Mutations in an antibody Fv against a Cryomorphaceae CAP domain-containing protein

This site on a CAP domain-containing protein from Cryomorphaceae posed a largely polar problem. A helix bearing acidic and basic side chains ran into a loop with only a few nonpolar ones, so an antibody had to find surface to pack against while compensating polar groups for the water they lost. All structures and binding outcomes described here were computed, and none was measured.

Target sequence: MTDTVVCISENEKSLADLINEYRTTHGLQPVTLSASLTEVAQLHVRDLIEKKPYDENGKCNMHSWSKGEKWSGCCYNSGDDGDCMWNKPREINSYQGDGYEIVMAQFNSQFPDKEVSALDALNSWKKSPRHNAVLLNKEIWKSTEYKAMGVGIYKGFAAVWLGEELDFQGEPNVCSN

Starting Fv: VH: QVQLTESGPGLVAPSQSLSITCTVSGFSLEDYAVHWVRQPPGKGLEWLVVIYVEGNTNYNSALKSRLSISKDNSKSQVFLKMNSLQTDDTAMYYCARYSQRFYWGQGTTLTVSS VL: DIELTQSPATLSVTPGDSVSLSCRASQSISSFLHWYQQKSHESPRLLIKYATRLESGIPSRFSGSGSGTDFTLSINSVETEDFGMYFCQQYFGLTATFGGGTKLEIK

Residues were numbered sequentially along each chain, not by an antibody scheme. Each mutant was made from and compared with the reference, the best design up to that point.

1. Heavy-chain Tyr52→Trp enlarged a CDR-H2 ring that rested on target Thr25, His26 and Gly27, at the end of the helix. The prediction was that it weakened binding greatly. No reliable pose emerged, so the cause was uncertain, but the indole may have been too bulky for this turn.

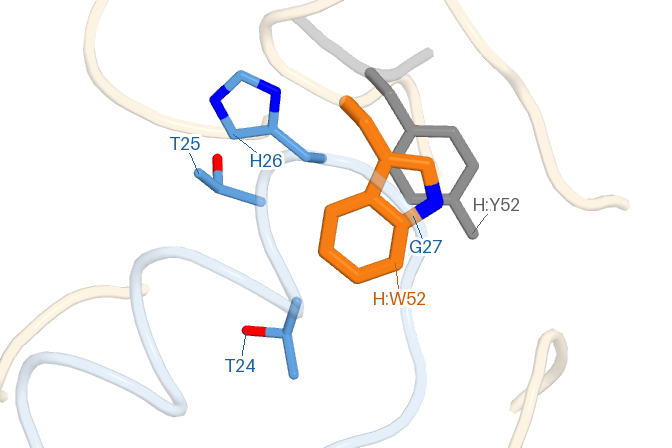
Heavy-chain Tyr52→Trp, overlaid on the earlier pose beside target Thr24 to Gly27, with the old side chain gray, the new one orange and target residues blue. Each close-up shows one of several predicted models, with close polar atoms joined by dashes; only those that persist from model to model count as bonds in the text.

2. Light-chain Ser30→Leu replaced a CDR-L1 serine that hydrogen-bonded to target Thr32 and Glu171. Upon this mutation, the complex was predicted to form far less readily. The mutant could not be placed with confidence. Leucine has no hydroxyl and probably brought nonpolar bulk into a polar spot.

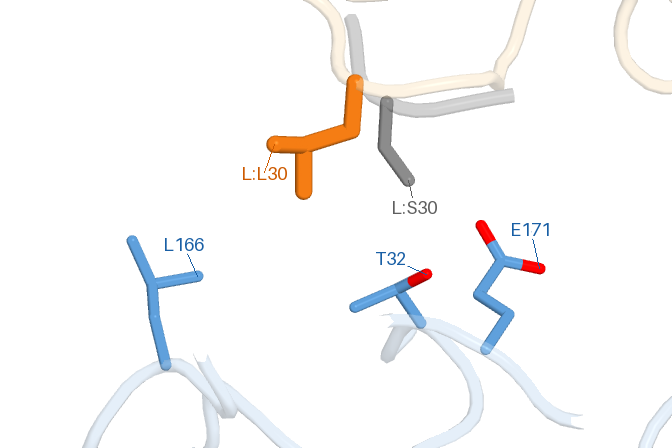
Light-chain Ser30→Leu with target Thr32, Leu166 and Glu171.

3. Heavy-chain Tyr32→Arg + light-chain Ser30→Asn changed a CDR-H1 tyrosine hydrogen-bonded to target Glu21, along with the serine bonded to target Thr32 and Glu171. This mutant was expected to engage the target far less tightly than the reference. Its pose was uncertain, and neither mutation could be blamed alone.

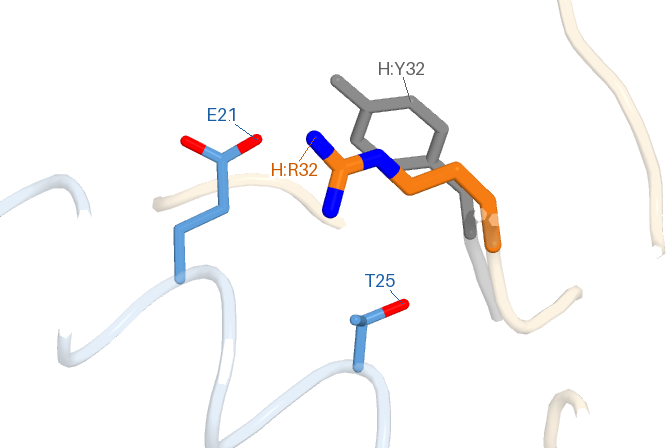
Heavy-chain Tyr32→Arg, overlaid on the earlier pose beside target Glu21 and Thr25.

4. Heavy-chain Tyr52→Thr put a short, branched side chain in place of the ring on target Thr25, His26 and Gly27. Compared with the reference, the mutant showed a large loss of predicted affinity. No dependable contacts could be read, though threonine was plausibly too short to cover the same surface.

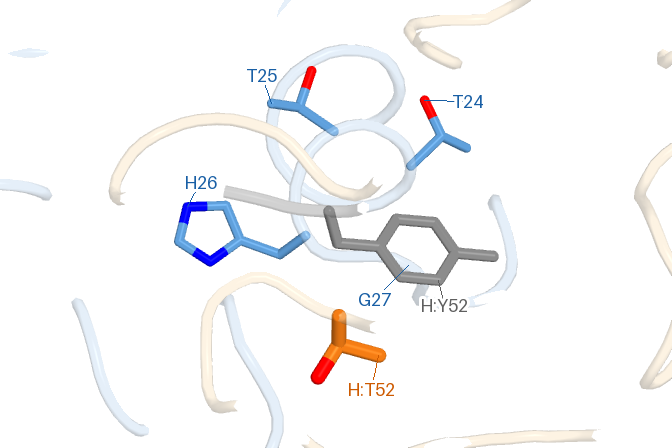
Heavy-chain Tyr52→Thr with target Thr24 to Gly27.

5. Light-chain Ser30→Gln lengthened the polar partner of target Thr32 and Glu171. The change sharply decreased computed affinity and left the binding mode unresolved. Since glutamine can also hydrogen-bond, this result and the leucine mutant together suggested that small size mattered here.

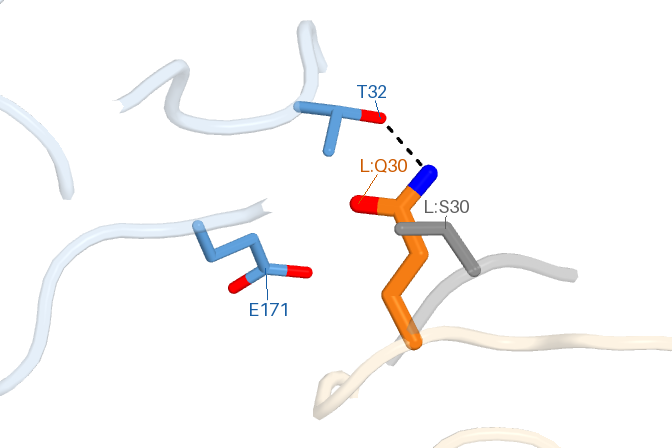
Light-chain Ser30→Gln with target Thr32 and Glu171.

6. Heavy-chain Tyr52→Arg + heavy-chain Ser99→Asp placed charges where tyrosine had covered target Thr25 to Gly27 and a CDR-H3 serine had lain against target Glu21. Bearing both, the Fv was predicted to bind much less strongly. No trustworthy pose was found. Lost ring packing, repulsion between aspartate and target Glu21, or both could have been responsible.

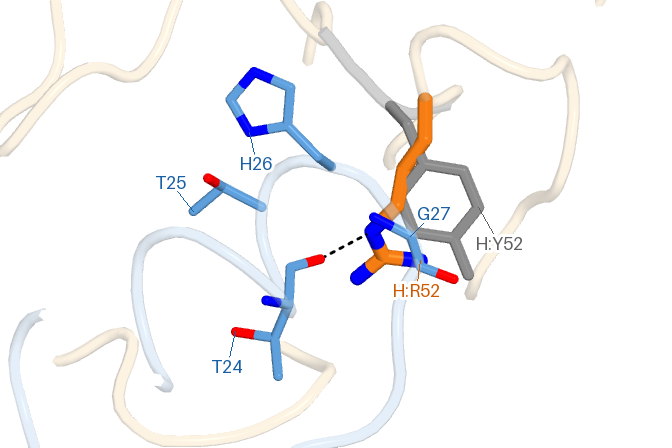
Heavy-chain Tyr52→Arg with target Thr24 to Gly27.

7. Light-chain Tyr50→Phe removed the hydroxyl from a CDR-L2 ring that only grazed target Asp17. The prediction was that binding stayed about the same, and the reference was kept. Phenylalanine brushed the same aspartate, implying that the hydroxyl had contributed little.

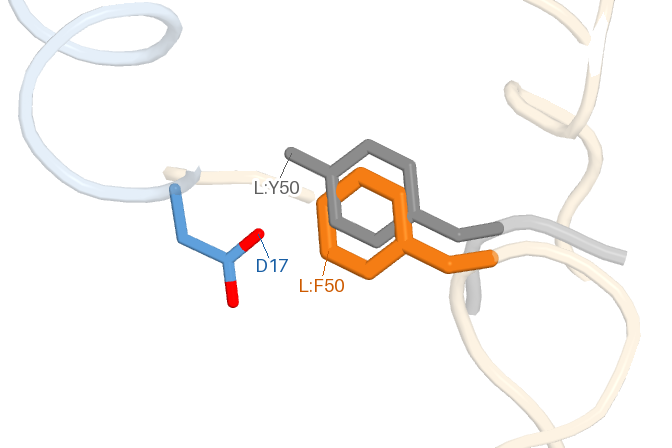
Light-chain Tyr50→Phe with target Asp17.

8. Light-chain Arg53→Ser removed an arginine that formed a salt bridge with target Asp17 but also lay against the like-charged target Lys13. The modelled complex formed about as readily, and the mutation was not retained. Serine made no lasting contact, and heavy-chain Gln100 stopped packing against target Asp17. Losing an attraction and a repulsion together may have roughly balanced out.

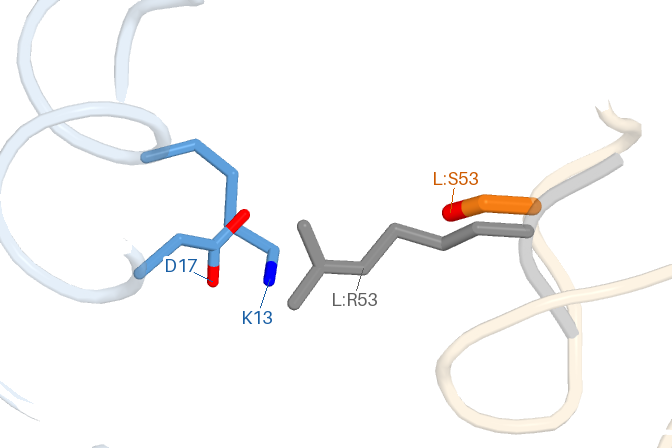
Light-chain Arg53→Ser with target Lys13 and Asp17.

9. Heavy-chain Tyr52→Phe + light-chain Ile29→Val took the hydroxyl off the ring on target Thr25, His26 and Gly27, and shortened a residue with no stable target contact. The mutant was predicted to engage the target more tightly and became the reference. Phenylalanine kept the same partners and valine gained none, so the contacts did not explain the gain. Avoiding burial of a hydroxyl may have helped, but neither mutation was tested alone.

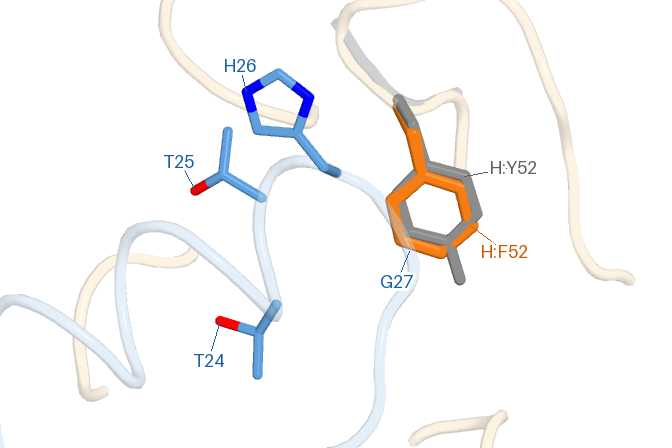
Heavy-chain Tyr52→Phe with target Thr24 to Gly27.

10. Heavy-chain Gln100→Arg + light-chain Ser30→His replaced residues hydrogen-bonded to target Glu21 and Thr32, respectively. Relative to the reference, the mutant showed a loss of computed affinity and was dropped. Arginine formed a salt bridge with target Glu21, and light-chain Leu94 gained contact with target Gly27, but histidine only skimmed target Thr32 and Leu166. Losing the serine's hydrogen bond possibly outweighed those gains, although the two mutations were not separated.

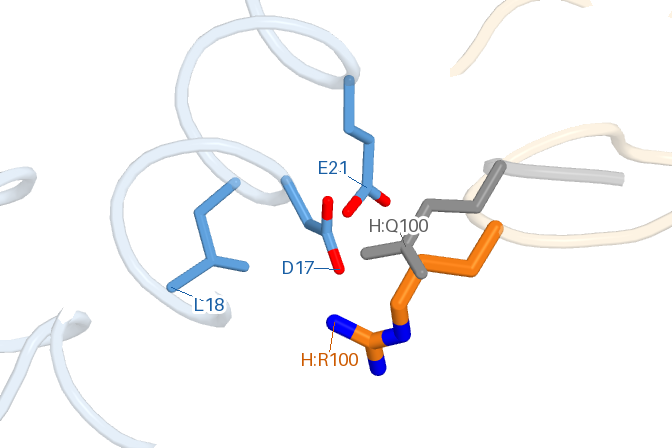
Heavy-chain Gln100→Arg with target Asp17, Leu18 and Glu21.

11. Heavy-chain Arg101→Gln + light-chain Tyr50→Asp changed an arginine with no persistent target contact and a tyrosine that, in this reference, leaned on target Asp17. The pair increased predicted affinity, and both were carried forward. Glutamine found no steady partner, while the new aspartate sat near target Asp17, a normally repulsive arrangement. These contacts did not account for the improvement, and neither mutation could be credited alone.

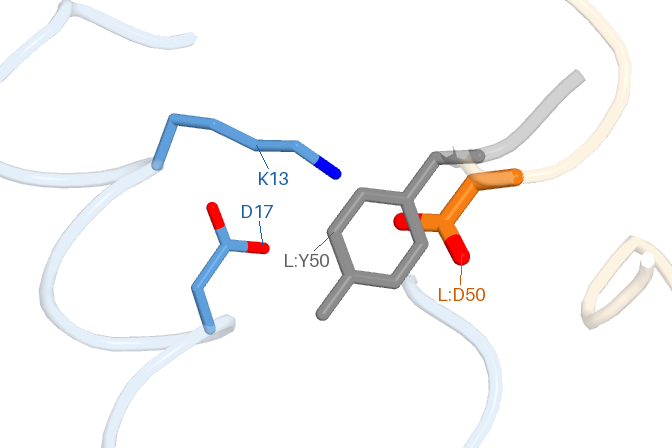
Light-chain Tyr50→Asp with target Lys13 and Asp17.

12. Heavy-chain Ala33→Pro altered a CDR-H1 residue that by then had only slight contact with target Thr25. Bearing proline, the Fv was expected to bind with about the same strength, so alanine stayed. Proline settled against target Thr25, but light-chain Phe92 lost contact with target Pro30, perhaps an even trade.

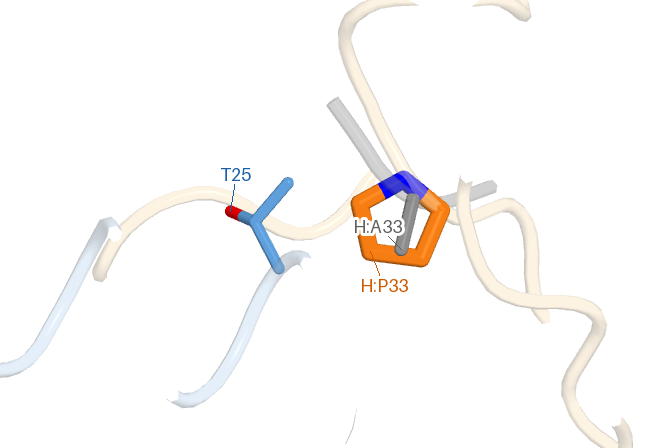
Heavy-chain Ala33→Pro with target Thr25.

13. Light-chain Phe32→Glu put a carboxylate in place of the CDR-L1 ring lying across target Pro30, Val31 and Thr32. The prediction was much weaker binding, and the reference stood. Glutamate held no stable contact. Light-chain Ser30 and Ser31 lost their hydrogen bonds to target Thr32 and Glu171, and light-chain Arg53 no longer packed against target Lys13. The ring had probably both covered nonpolar surface and positioned its neighbours.

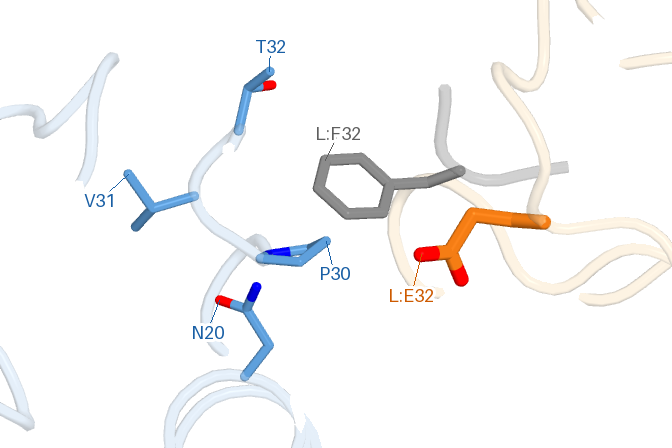
Light-chain Phe32→Glu with target Asn20, Pro30, Val31 and Thr32.

14. Heavy-chain Tyr98→Leu exchanged a CDR-H3 ring that scarcely reached target Thr25 for a smaller aliphatic side chain. Upon this mutation, the complex was predicted to form more readily, and the mutant became the reference. Leucine had no consistent target contact, so the benefit was presumably indirect, perhaps through loop shape.

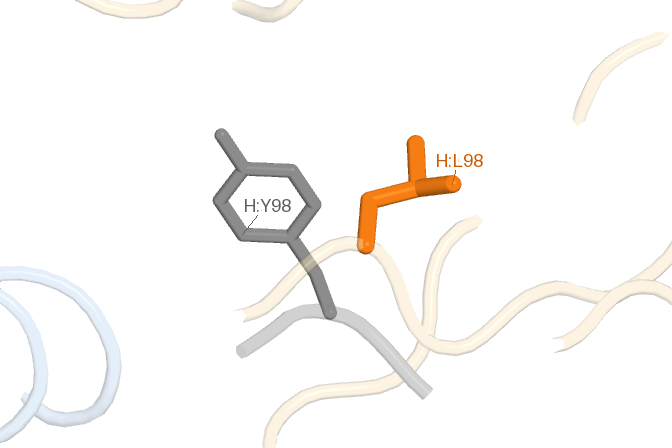
Heavy-chain Tyr98→Leu, with no target residue close enough to be drawn.

The best design overall was mutant 14, which carried heavy-chain Tyr52→Phe + Tyr98→Leu + Arg101→Gln and light-chain Ile29→Val + Tyr50→Asp. Its predicted binding was far better than that of the starting Fv, and its interface was modelled with confidence.

Final Fv: VH: QVQLTESGPGLVAPSQSLSITCTVSGFSLEDYAVHWVRQPPGKGLEWLVVIFVEGNTNYNSALKSRLSISKDNSKSQVFLKMNSLQTDDTAMYYCARLSQQFYWGQGTTLTVSS VL: DIELTQSPATLSVTPGDSVSLSCRASQSVSSFLHWYQQKSHESPRLLIKDATRLESGIPSRFSGSGSGTDFTLSINSVETEDFGMYFCQQYFGLTATFGGGTKLEIK

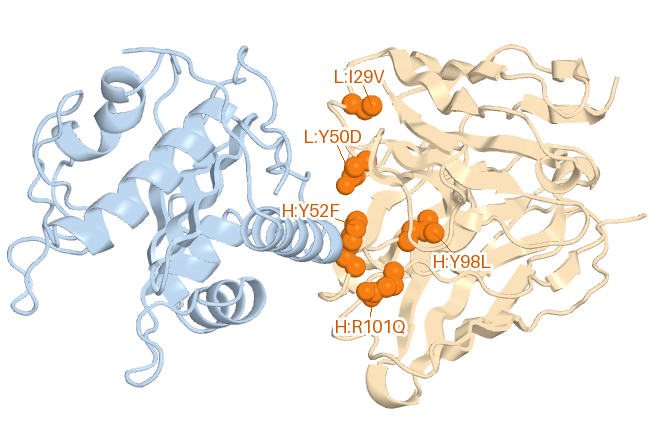
The whole final complex, with the target pale blue, the Fv pale orange and side chains that differ from the start as orange spheres.

Taken together, the predictions favored two aromatic contacts flanked by hydrogen bonds. At the end of the helix, heavy-chain Phe52 covered target Thr25 to Gly27. Beside it, heavy-chain Val53 and Asn56 hydrogen-bonded to the target backbone, and heavy-chain Glu54 paired with target His26 and Lys138. Along the loop, light-chain Phe32 covered target Pro30 to Thr32, while light-chain Ser30 and Ser31 bonded to target Thr32 and Glu171. Light-chain Tyr91, Phe92 and Leu94 added packing over target Thr24 and Leu28 to Pro30, though they were never varied.

The favored side chains were a six-membered aromatic ring at heavy-chain 52 and light-chain 32, and a small hydroxyl residue at light-chain 30. The predictions argued against tryptophan or threonine at heavy-chain 52, an acid at light-chain 32, and larger residues at light-chain 30. Salt bridges to the helix were a poor guide to predicted affinity, whereas every improved mutant included a mutation at a position with little or no target contact.